Biochemist: The target is tRNA pseudouridine synthase A from a Saprospiraceae bacterium: MRFLVYCSFVGTNYIGWQNQPNGTSVQASLEAALSIFFNINTSIVGCGRTDSGVHGRNYAFHFDTKDLFDPEFFVFKVNKLLPRDIVIHTVVSVDETFHARFSATSRRYIYRIHTNKDPFISQFSWHFDRIKPDSIGIMNETAQFLIGLSDFASFAKTGSDNKTTLCNLIQCEWHSFDTRIELHIEANRFLRGMVRLIVGGCVNIAVGKLEMELMKKLSLEGQMLPYAFSVPAHGLTFEGVRY

The starting binder is a nanobody: QVQLQESGGGLVQAGGSLTLSCAVSGLTSRNYAVGWFRQAPGKEREFVAAILWFFEIIYYTDSVKGRFTISRDNAKNTVFLQMNSLKPEDTAVYYCAAGKIYDLSGMRRPGSYDYWGQGTQVTVSS

A model of the two together, with the target as the first chain:
Amino acid sequence: MRFLVYCSFVGTNYIGWQNQPNGTSVQASLEAALSIFFNINTSIVGCGRTDSGVHGRNYAFHFDTKDLFDPEFFVFKVNKLLPRDIVIHTVVSVDETFHARFSATSRRYIYRIHTNKDPFISQFSWHFDRIKPDSIGIMNETAQFLIGLSDFASFAKTGSDNKTTLCNLIQCEWHSFDTRIELHIEANRFLRGMVRLIVGGCVNIAVGKLEMELMKKLSLEGQMLPYAFSVPAHGLTFEGVRY
Amino acid sequence: QVQLQESGGGLVQAGGSLTLSCAVSGLTSRNYAVGWFRQAPGKEREFVAAILWFFEIIYYTDSVKGRFTISRDNAKNTVFLQMNSLKPEDTAVYYCAAGKIYDLSGMRRPGSYDYWGQGTQVTVSS
Repeated sequence: MRFLVYCSFVGTNYIGWQNQPNGTSVQASLEAALSIFFNINTSIVGCGRTDSGVHGRNYAFHFDTKDLFDPEFFVFKVNKLLPRDIVIHTVVSVDETFHARFSATSRRYIYRIHTNKDPFISQFSWHFDRIKPDSIGIMNETAQFLIGLSDFASFAKTGSDNKTTLCNLIQCEWHSFDTRIELHIEANRFLRGMVRLIVGGCVNIAVGKLEMELMKKLSLEGQMLPYAFSVPAHGLTFEGVRY
Repeated sequence: QVQLQESGGGLVQAGGSLTLSCAVSGLTSRNYAVGWFRQAPGKEREFVAAILWFFEIIYYTDSVKGRFTISRDNAKNTVFLQMNSLKPEDTAVYYCAAGKIYDLSGMRRPGSYDYWGQGTQVTVSS
């Protein structure tokens, strides 16, 4: 019997979603709570990896169990077992062929930047004061070019084990709200580190480190961009998955 | 108590478009689905489309895929059914429905829905 669970988490104290040998993952914390609830080792499968420090809203995972349980009691009880920075929202029974990762049609992220130092938002947003509000135009010109791109090899992490670098970018749009700036981005899939490298590229163009025409040329050729960097993880939040 | 109110029905020419709205209140669980069903004269009520309200799991019946789009506006507590490329076969009374879903396949079944609107007539003329 297969079940789909929606959850949210603050990623600050985790080494990412995925289990890894050198720290505490969001996945491991959820598996521990489920294993206690069912009194048996219970593994889960997430809808995608998130980097260390990246946050999640309405993130999805599936698990299998032979046990009968009350869904509302499950949510109540598992939440009492979880750390304060992870919550589950709901559980639904799904067909055994449903897969949290492979059944997903898209994932959505928001990357948040703020230009004035602000301790009340700094956990979920990157403080970077060299972007001006008038830079939104050129950042959105960059975003419009990226929507037309099919091969995102230029935004793949060096040494990544990718079977393909093709992605269908559905949304890519910069928004400005006074001193806050957000990238809203949605695709059928993302390469590892892709969103943070895209943000880094847009930022490099906005501050004049990278010329737009060179970025376009190298992106079409699948070449690494000059001055490529991954922006800080804490500014990135997974914002949902569609099925 | 869950309350549902449909609007937006009417008469339209074949190939035209309509948007149905369903105002929803009283959802107290994250497991609610909101769906659209339709009933043509002399036929049984049939599934059209549904969305798991708080999460974006969406199903369509095959005959409307690519033509109809279900969506929600959480701020307005409203579900929409955008109906494009309408055919005379789409003529029916359209019902908005809500029910708690603990099995995803239940989103397609009328029996999973405990609350129903009054219905709105959609008529597609040739």

Where do they meet?

Structural biologist: Mostly on target strands, around Tyr6, His89 to Ser93, Arg108 and Gly240 to Tyr243, with loop residues Asn58 and Val94 and helical Pro71 and Glu72. The binder's CDR1 lies by His89, CDR2 reaches from Thr90 to Tyr243, and CDR3 pairs its backbone with Ser93. Numbering is sequential along each chain, rather than by antibody convention. All structures and binding effects here are computed predictions, not measurements.

Biochemist: The first round swaps binder Phe55 to Tyr, in CDR2. What happens?

Structural biologist: It is predicted to bind more tightly and becomes the incumbent, the design that further swaps build on. Phenylalanine rests against target Tyr6, Asn58, His89 and Thr90. Tyrosine gives up His89 but adds a hydrogen bond to Thr90, so its hydroxyl probably suits this partly polar patch. Elsewhere, binder Arg30 gains a hydrogen bond to target Asn58, while binder Glu56 loses its backbone bond to Tyr243.

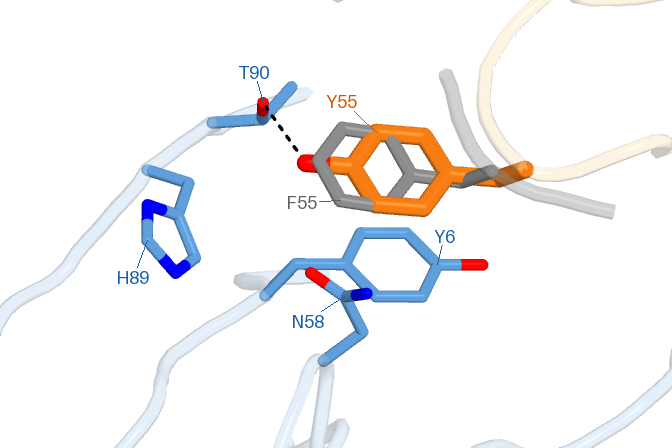
Binder Phe55 (gray) to Tyr (orange), with target Tyr6, Asn58, His89 and Thr90 in blue. Throughout, dashed lines are the polar contacts of just the one model drawn; a bond that most other predictions lack is treated as absent in the text.

Biochemist: What about Tyr55 to Leu, with Asp103 to Glu and Leu104 to Phe in CDR3?

Structural biologist: That ranks lower. Leu55 cannot hydrogen-bond to target Thr90, and Glu103 only grazes Ser93, where aspartate makes a hydrogen bond. Phe104 adds contact with target Leu4, but the swaps' individual effects can't be separated.

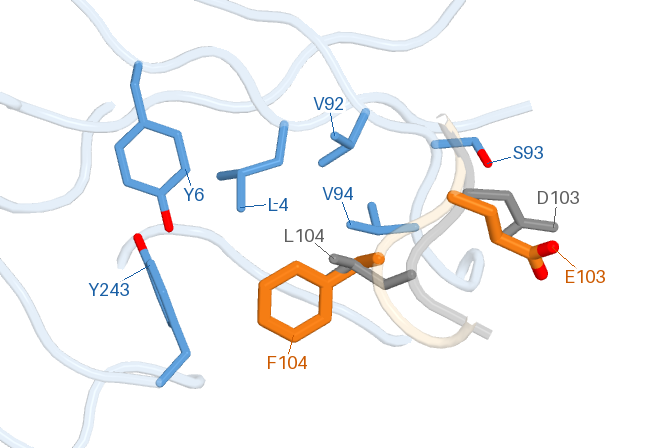
Binder Leu104 to Phe and Asp103 to Glu, near target Leu4, Val92, Ser93 and Val94.

Biochemist: And Tyr55 to Trp alone?

Structural biologist: It is predicted to bind much more weakly. Tryptophan keeps tyrosine's partners, including the bond to target Thr90, and adds His89, so its contacts don't explain the drop. Binder Tyr102 does lose a hydrogen bond to target Ser93; perhaps the larger ring disturbs the overall seating.

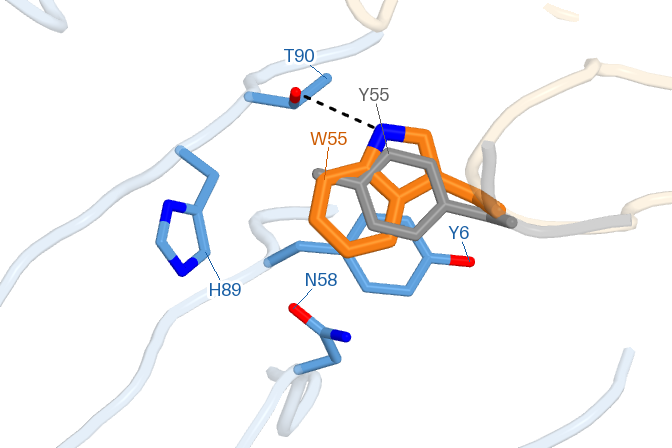
Binder Tyr55 to Trp, among target Tyr6, Asn58, His89 and Thr90.

Biochemist: How does Tyr102 to Pro fare, in CDR3?

Structural biologist: The swap is predicted to be severely damaging. Tyrosine lies against target Pro71 and hydrogen-bonds to Glu72. Proline does neither, although backbone pairing with Ser93 survives. Its constrained ring may also fit this stretch of CDR3 poorly.

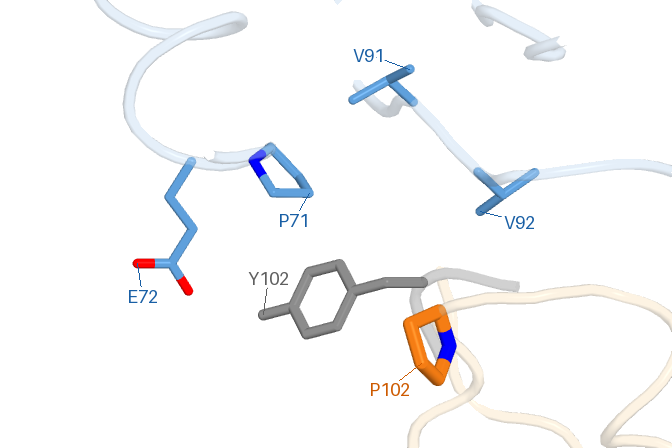
Binder Tyr102 to Pro, beside target Pro71 and Glu72.

Biochemist: Suppose Tyr55 to Arg, Tyr102 to Leu and Leu104 to Val come together.

Structural biologist: The variant ranks far lower. In the incumbent, those positions engage the target around Thr90, Pro71 and Val94, respectively. The variant has no reliable placement on the target, so I can't describe new contacts or blame a particular swap.

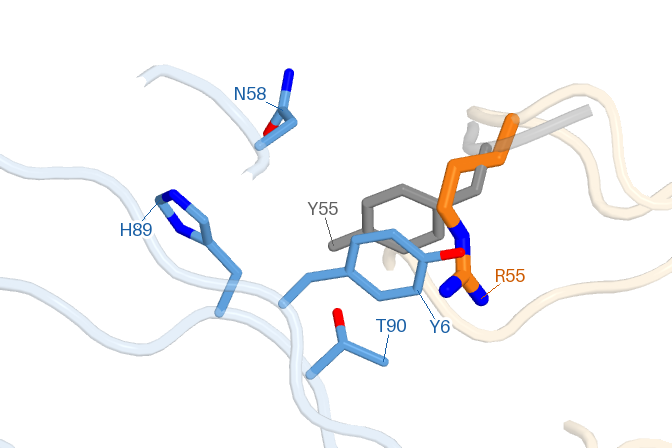
Binder Tyr55 to Arg, with the variant laid onto the incumbent's pose, near target Tyr6, Asn58, His89 and Thr90.

Biochemist: What does Tyr102 to Leu do by itself?

Structural biologist: It is predicted to bind worse. Backbone pairing with target Ser93 persists, but the Pro71 contact and Glu72 hydrogen bond disappear. Being hydrophobic is apparently not enough; leucine lacks tyrosine's reach and polar tip.

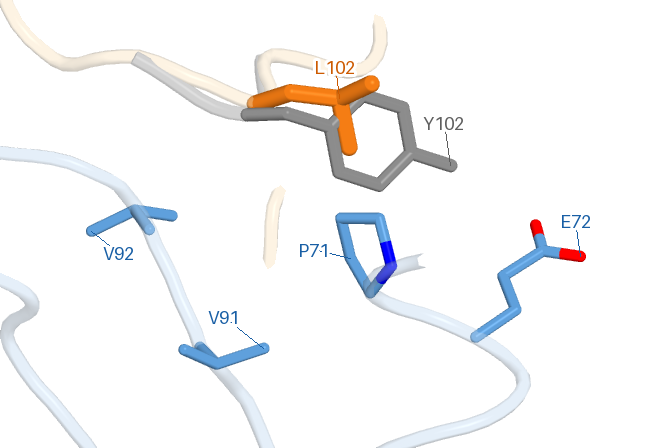
Binder Tyr102 to Leu, with target Pro71, Glu72, Val91 and Val92.

Biochemist: Take Tyr55 to Phe, Asp103 to Ser and Asp114 to Asn.

Structural biologist: This combination is predicted to bind more weakly. Phe55 regains target His89 but forfeits the Thr90 hydrogen bond, reversing the first round. Ser103 touches target Ser93 without aspartate's hydrogen bond. Position 114, in CDR3, has no lasting target contact either way.

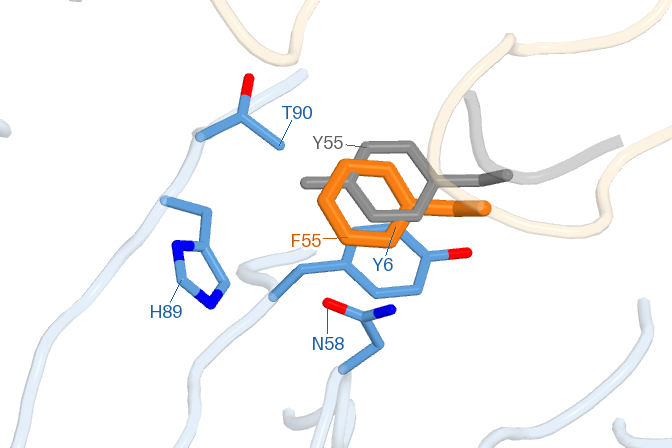
Binder Tyr55 to Phe, against target Tyr6, Asn58, His89 and Thr90.

Biochemist: And Arg30 to Tyr in CDR1, with Tyr55 to His and Asp103 to Ile?

Structural biologist: Together they are predicted to be very damaging. Tyr30 still meets target His89 but loses arginine's hydrogen bond to Asn58. His55 keeps the Thr90 bond yet also leaves Asn58, and Ile103 touches Ser93 without bonding to it. Losing hold of Asn58 may matter, though this round doesn't isolate that.

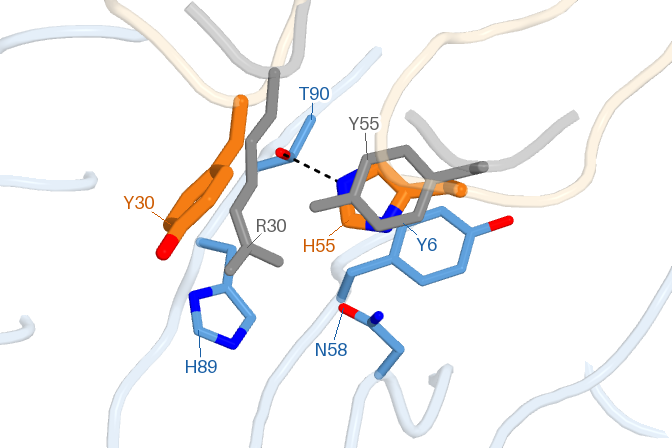
Binder Tyr55 to His and Arg30 to Tyr, around target Tyr6, Asn58, His89 and Thr90.

Biochemist: What about Tyr102 to Ile?

Structural biologist: It ranks lower. Like leucine, isoleucine keeps the backbone pairing with target Ser93 and loses Pro71 and Glu72. Neighbouring binder Asp103 also loses its hydrogen bond to Ser93. Different branching seems no substitute for reaching the helix.

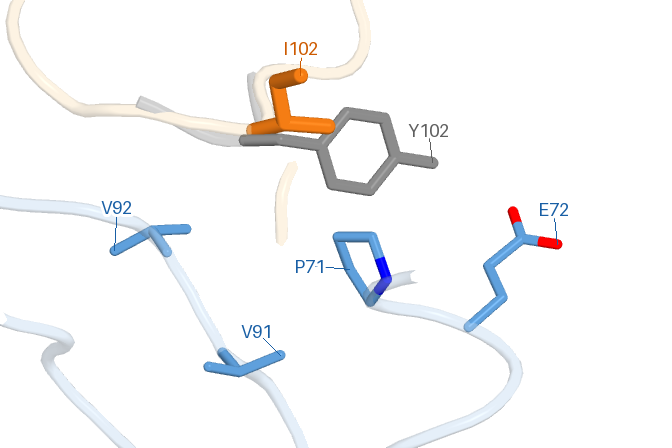
Binder Tyr102 to Ile, near target Pro71 and Glu72.

Biochemist: How about Arg30 to Gly, Phe54 to Tyr and Tyr102 to Phe?

Structural biologist: That design is predicted to bind far worse. Gly30 abandons target Asn58 and His89, and position 54, in CDR2, loses its faint contact with Asn58. Phe102 retains target Pro71 but lacks the hydroxyl for Glu72. Binder Tyr55 and Asp103 lose hydrogen bonds too, so the cost can't be assigned to that hydroxyl alone.

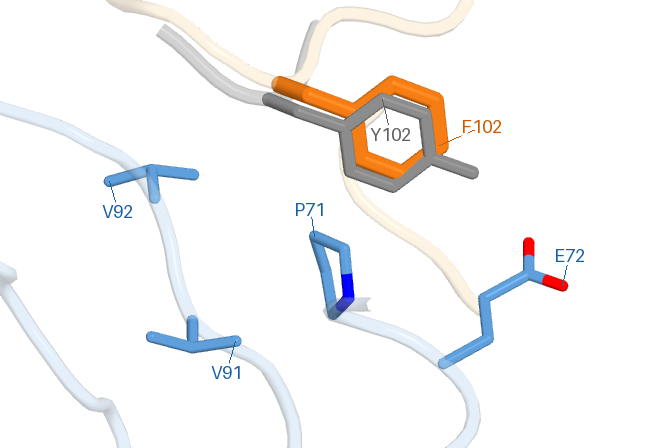
Binder Tyr102 to Phe, alongside target Pro71 and Glu72.

Biochemist: What happens with Trp53 to Tyr, in CDR2?

Structural biologist: It is predicted to be advantageous, and joins Tyr55 in the incumbent. Neither residue at 53 contacts the target consistently, so direct contacts offer no explanation. Binder Glu56 regains packing against target Arg242 and its backbone bond to Tyr243, while binder Asp103 loses its Ser93 bond. The smaller ring might let CDR2 settle differently.

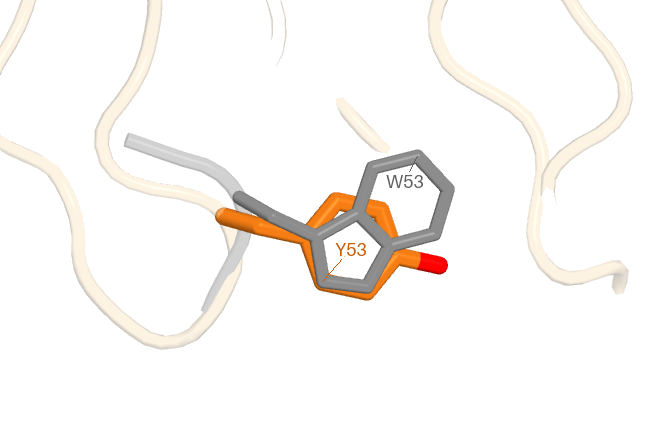
Binder Trp53 to Tyr, with no target residue close enough to be drawn.

Biochemist: And Glu56 to Trp and Ile58 to Thr in CDR2, with Pro110 to Ala in CDR3?

Structural biologist: This design is predicted to bind better, and all three swaps enter the incumbent. Glutamate forms salt bridges with target Arg108 and Arg242. Tryptophan instead spreads across both arginines, Gly240 and Val241, keeping the backbone bond to Tyr243. Arginine's flat charged group and aliphatic stem can both accommodate an aromatic ring, which may repay the lost salt bridges.

Meanwhile, Thr58 only brushes target Tyr243, losing isoleucine's backbone bond, and position 110 makes no persistent contact before or after. Binder Asp103 recovers its Ser93 bond, and Leu104 leaves target Val92. No single swap can take the credit.

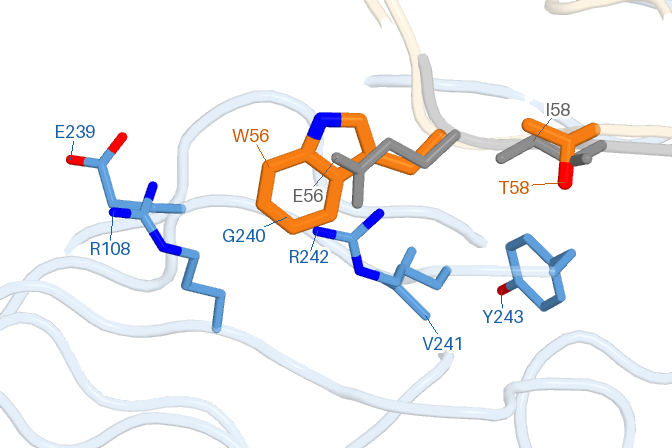
Binder Glu56 to Trp and Ile58 to Thr, with target Arg108 and Glu239 through Tyr243.

Biochemist: On that background, what does Tyr55 to Leu do?

Structural biologist: It is predicted to bind far more weakly. Leucine still touches target Tyr6 and Thr90 but loses Asn58 and the Thr90 hydrogen bond. Binder Trp56 also slips off target Arg108 and Val241, suggesting that Tyr55 helps position its neighbour.

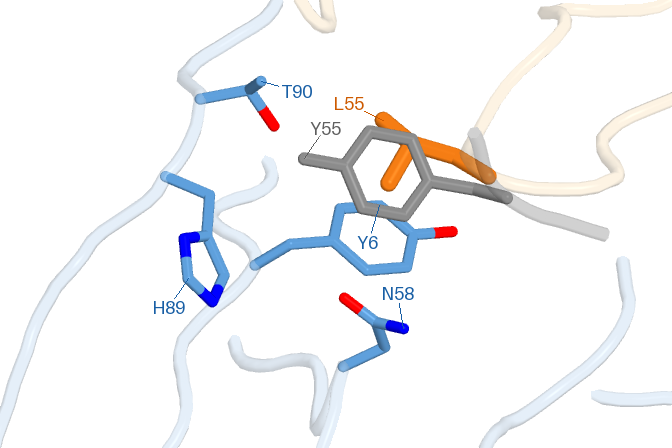
Binder Tyr55 to Leu, beside target Tyr6, Asn58, His89 and Thr90.

Biochemist: And Tyr55 to His, Tyr102 to Leu and Leu104 to Phe?

Structural biologist: That set ranks far lower. The incumbent's residues engage target Thr90, Glu72 and Val94, among others, but the variant's placement is too uncertain to say what replaces those contacts. Leu102 is unfavorable alone in an earlier round and may contribute here.

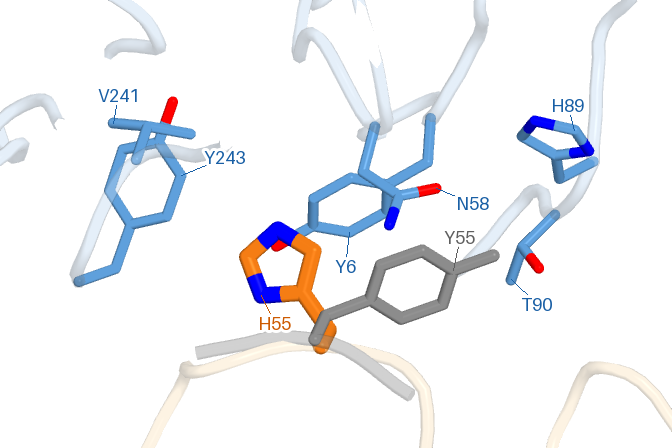
Binder Tyr55 to His, with the variant superimposed on the incumbent's pose, near target Tyr6, Asn58, His89 and Thr90.

Biochemist: Which design is best overall?

Structural biologist: The one carrying Trp53 to Tyr, Phe55 to Tyr, Glu56 to Trp, Ile58 to Thr and Pro110 to Ala. It ranks far higher than the start, and its interface is modelled with confidence.

Its sequence is: QVQLQESGGGLVQAGGSLTLSCAVSGLTSRNYAVGWFRQAPGKEREFVAAILYFYWITYYTDSVKGRFTISRDNAKNTVFLQMNSLKPEDTAVYYCAAGKIYDLSGMRRAGSYDYWGQGTQVTVSS

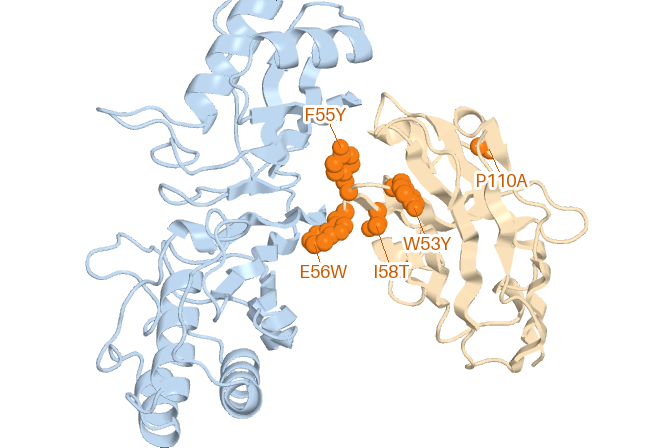
The whole final complex, with the target pale blue, the binder pale orange and side chains that differ from the start as orange spheres.

Biochemist: So what does this target want from a binder?

Structural biologist: The predictions favor tyrosine at binder positions 55 and 102, each combining ring packing with a hydrogen bond. Tyr55 serves target Tyr6, Asn58 and Thr90, while Tyr102 reaches Pro71 and Glu72. They also favor Tyr53, apparently indirectly, and Trp56 across the target's arginines, at least alongside Thr58 and Ala110.

The best model retains polar Arg30 and Asp103, bonding to target Asn58 and Ser93, and hydrophobic Ile57 and Leu104, the former against Tyr6 and Tyr243 and the latter against Val94. None of those four is tested alone. The backbones of binder residues 102 and 104 pair with target Ser93.

The predictions argue against leucine or tryptophan at 55, and phenylalanine trails tyrosine there. At 102, they disfavor leucine, isoleucine and especially proline, which keep the backbone pairing but lose the target's helix.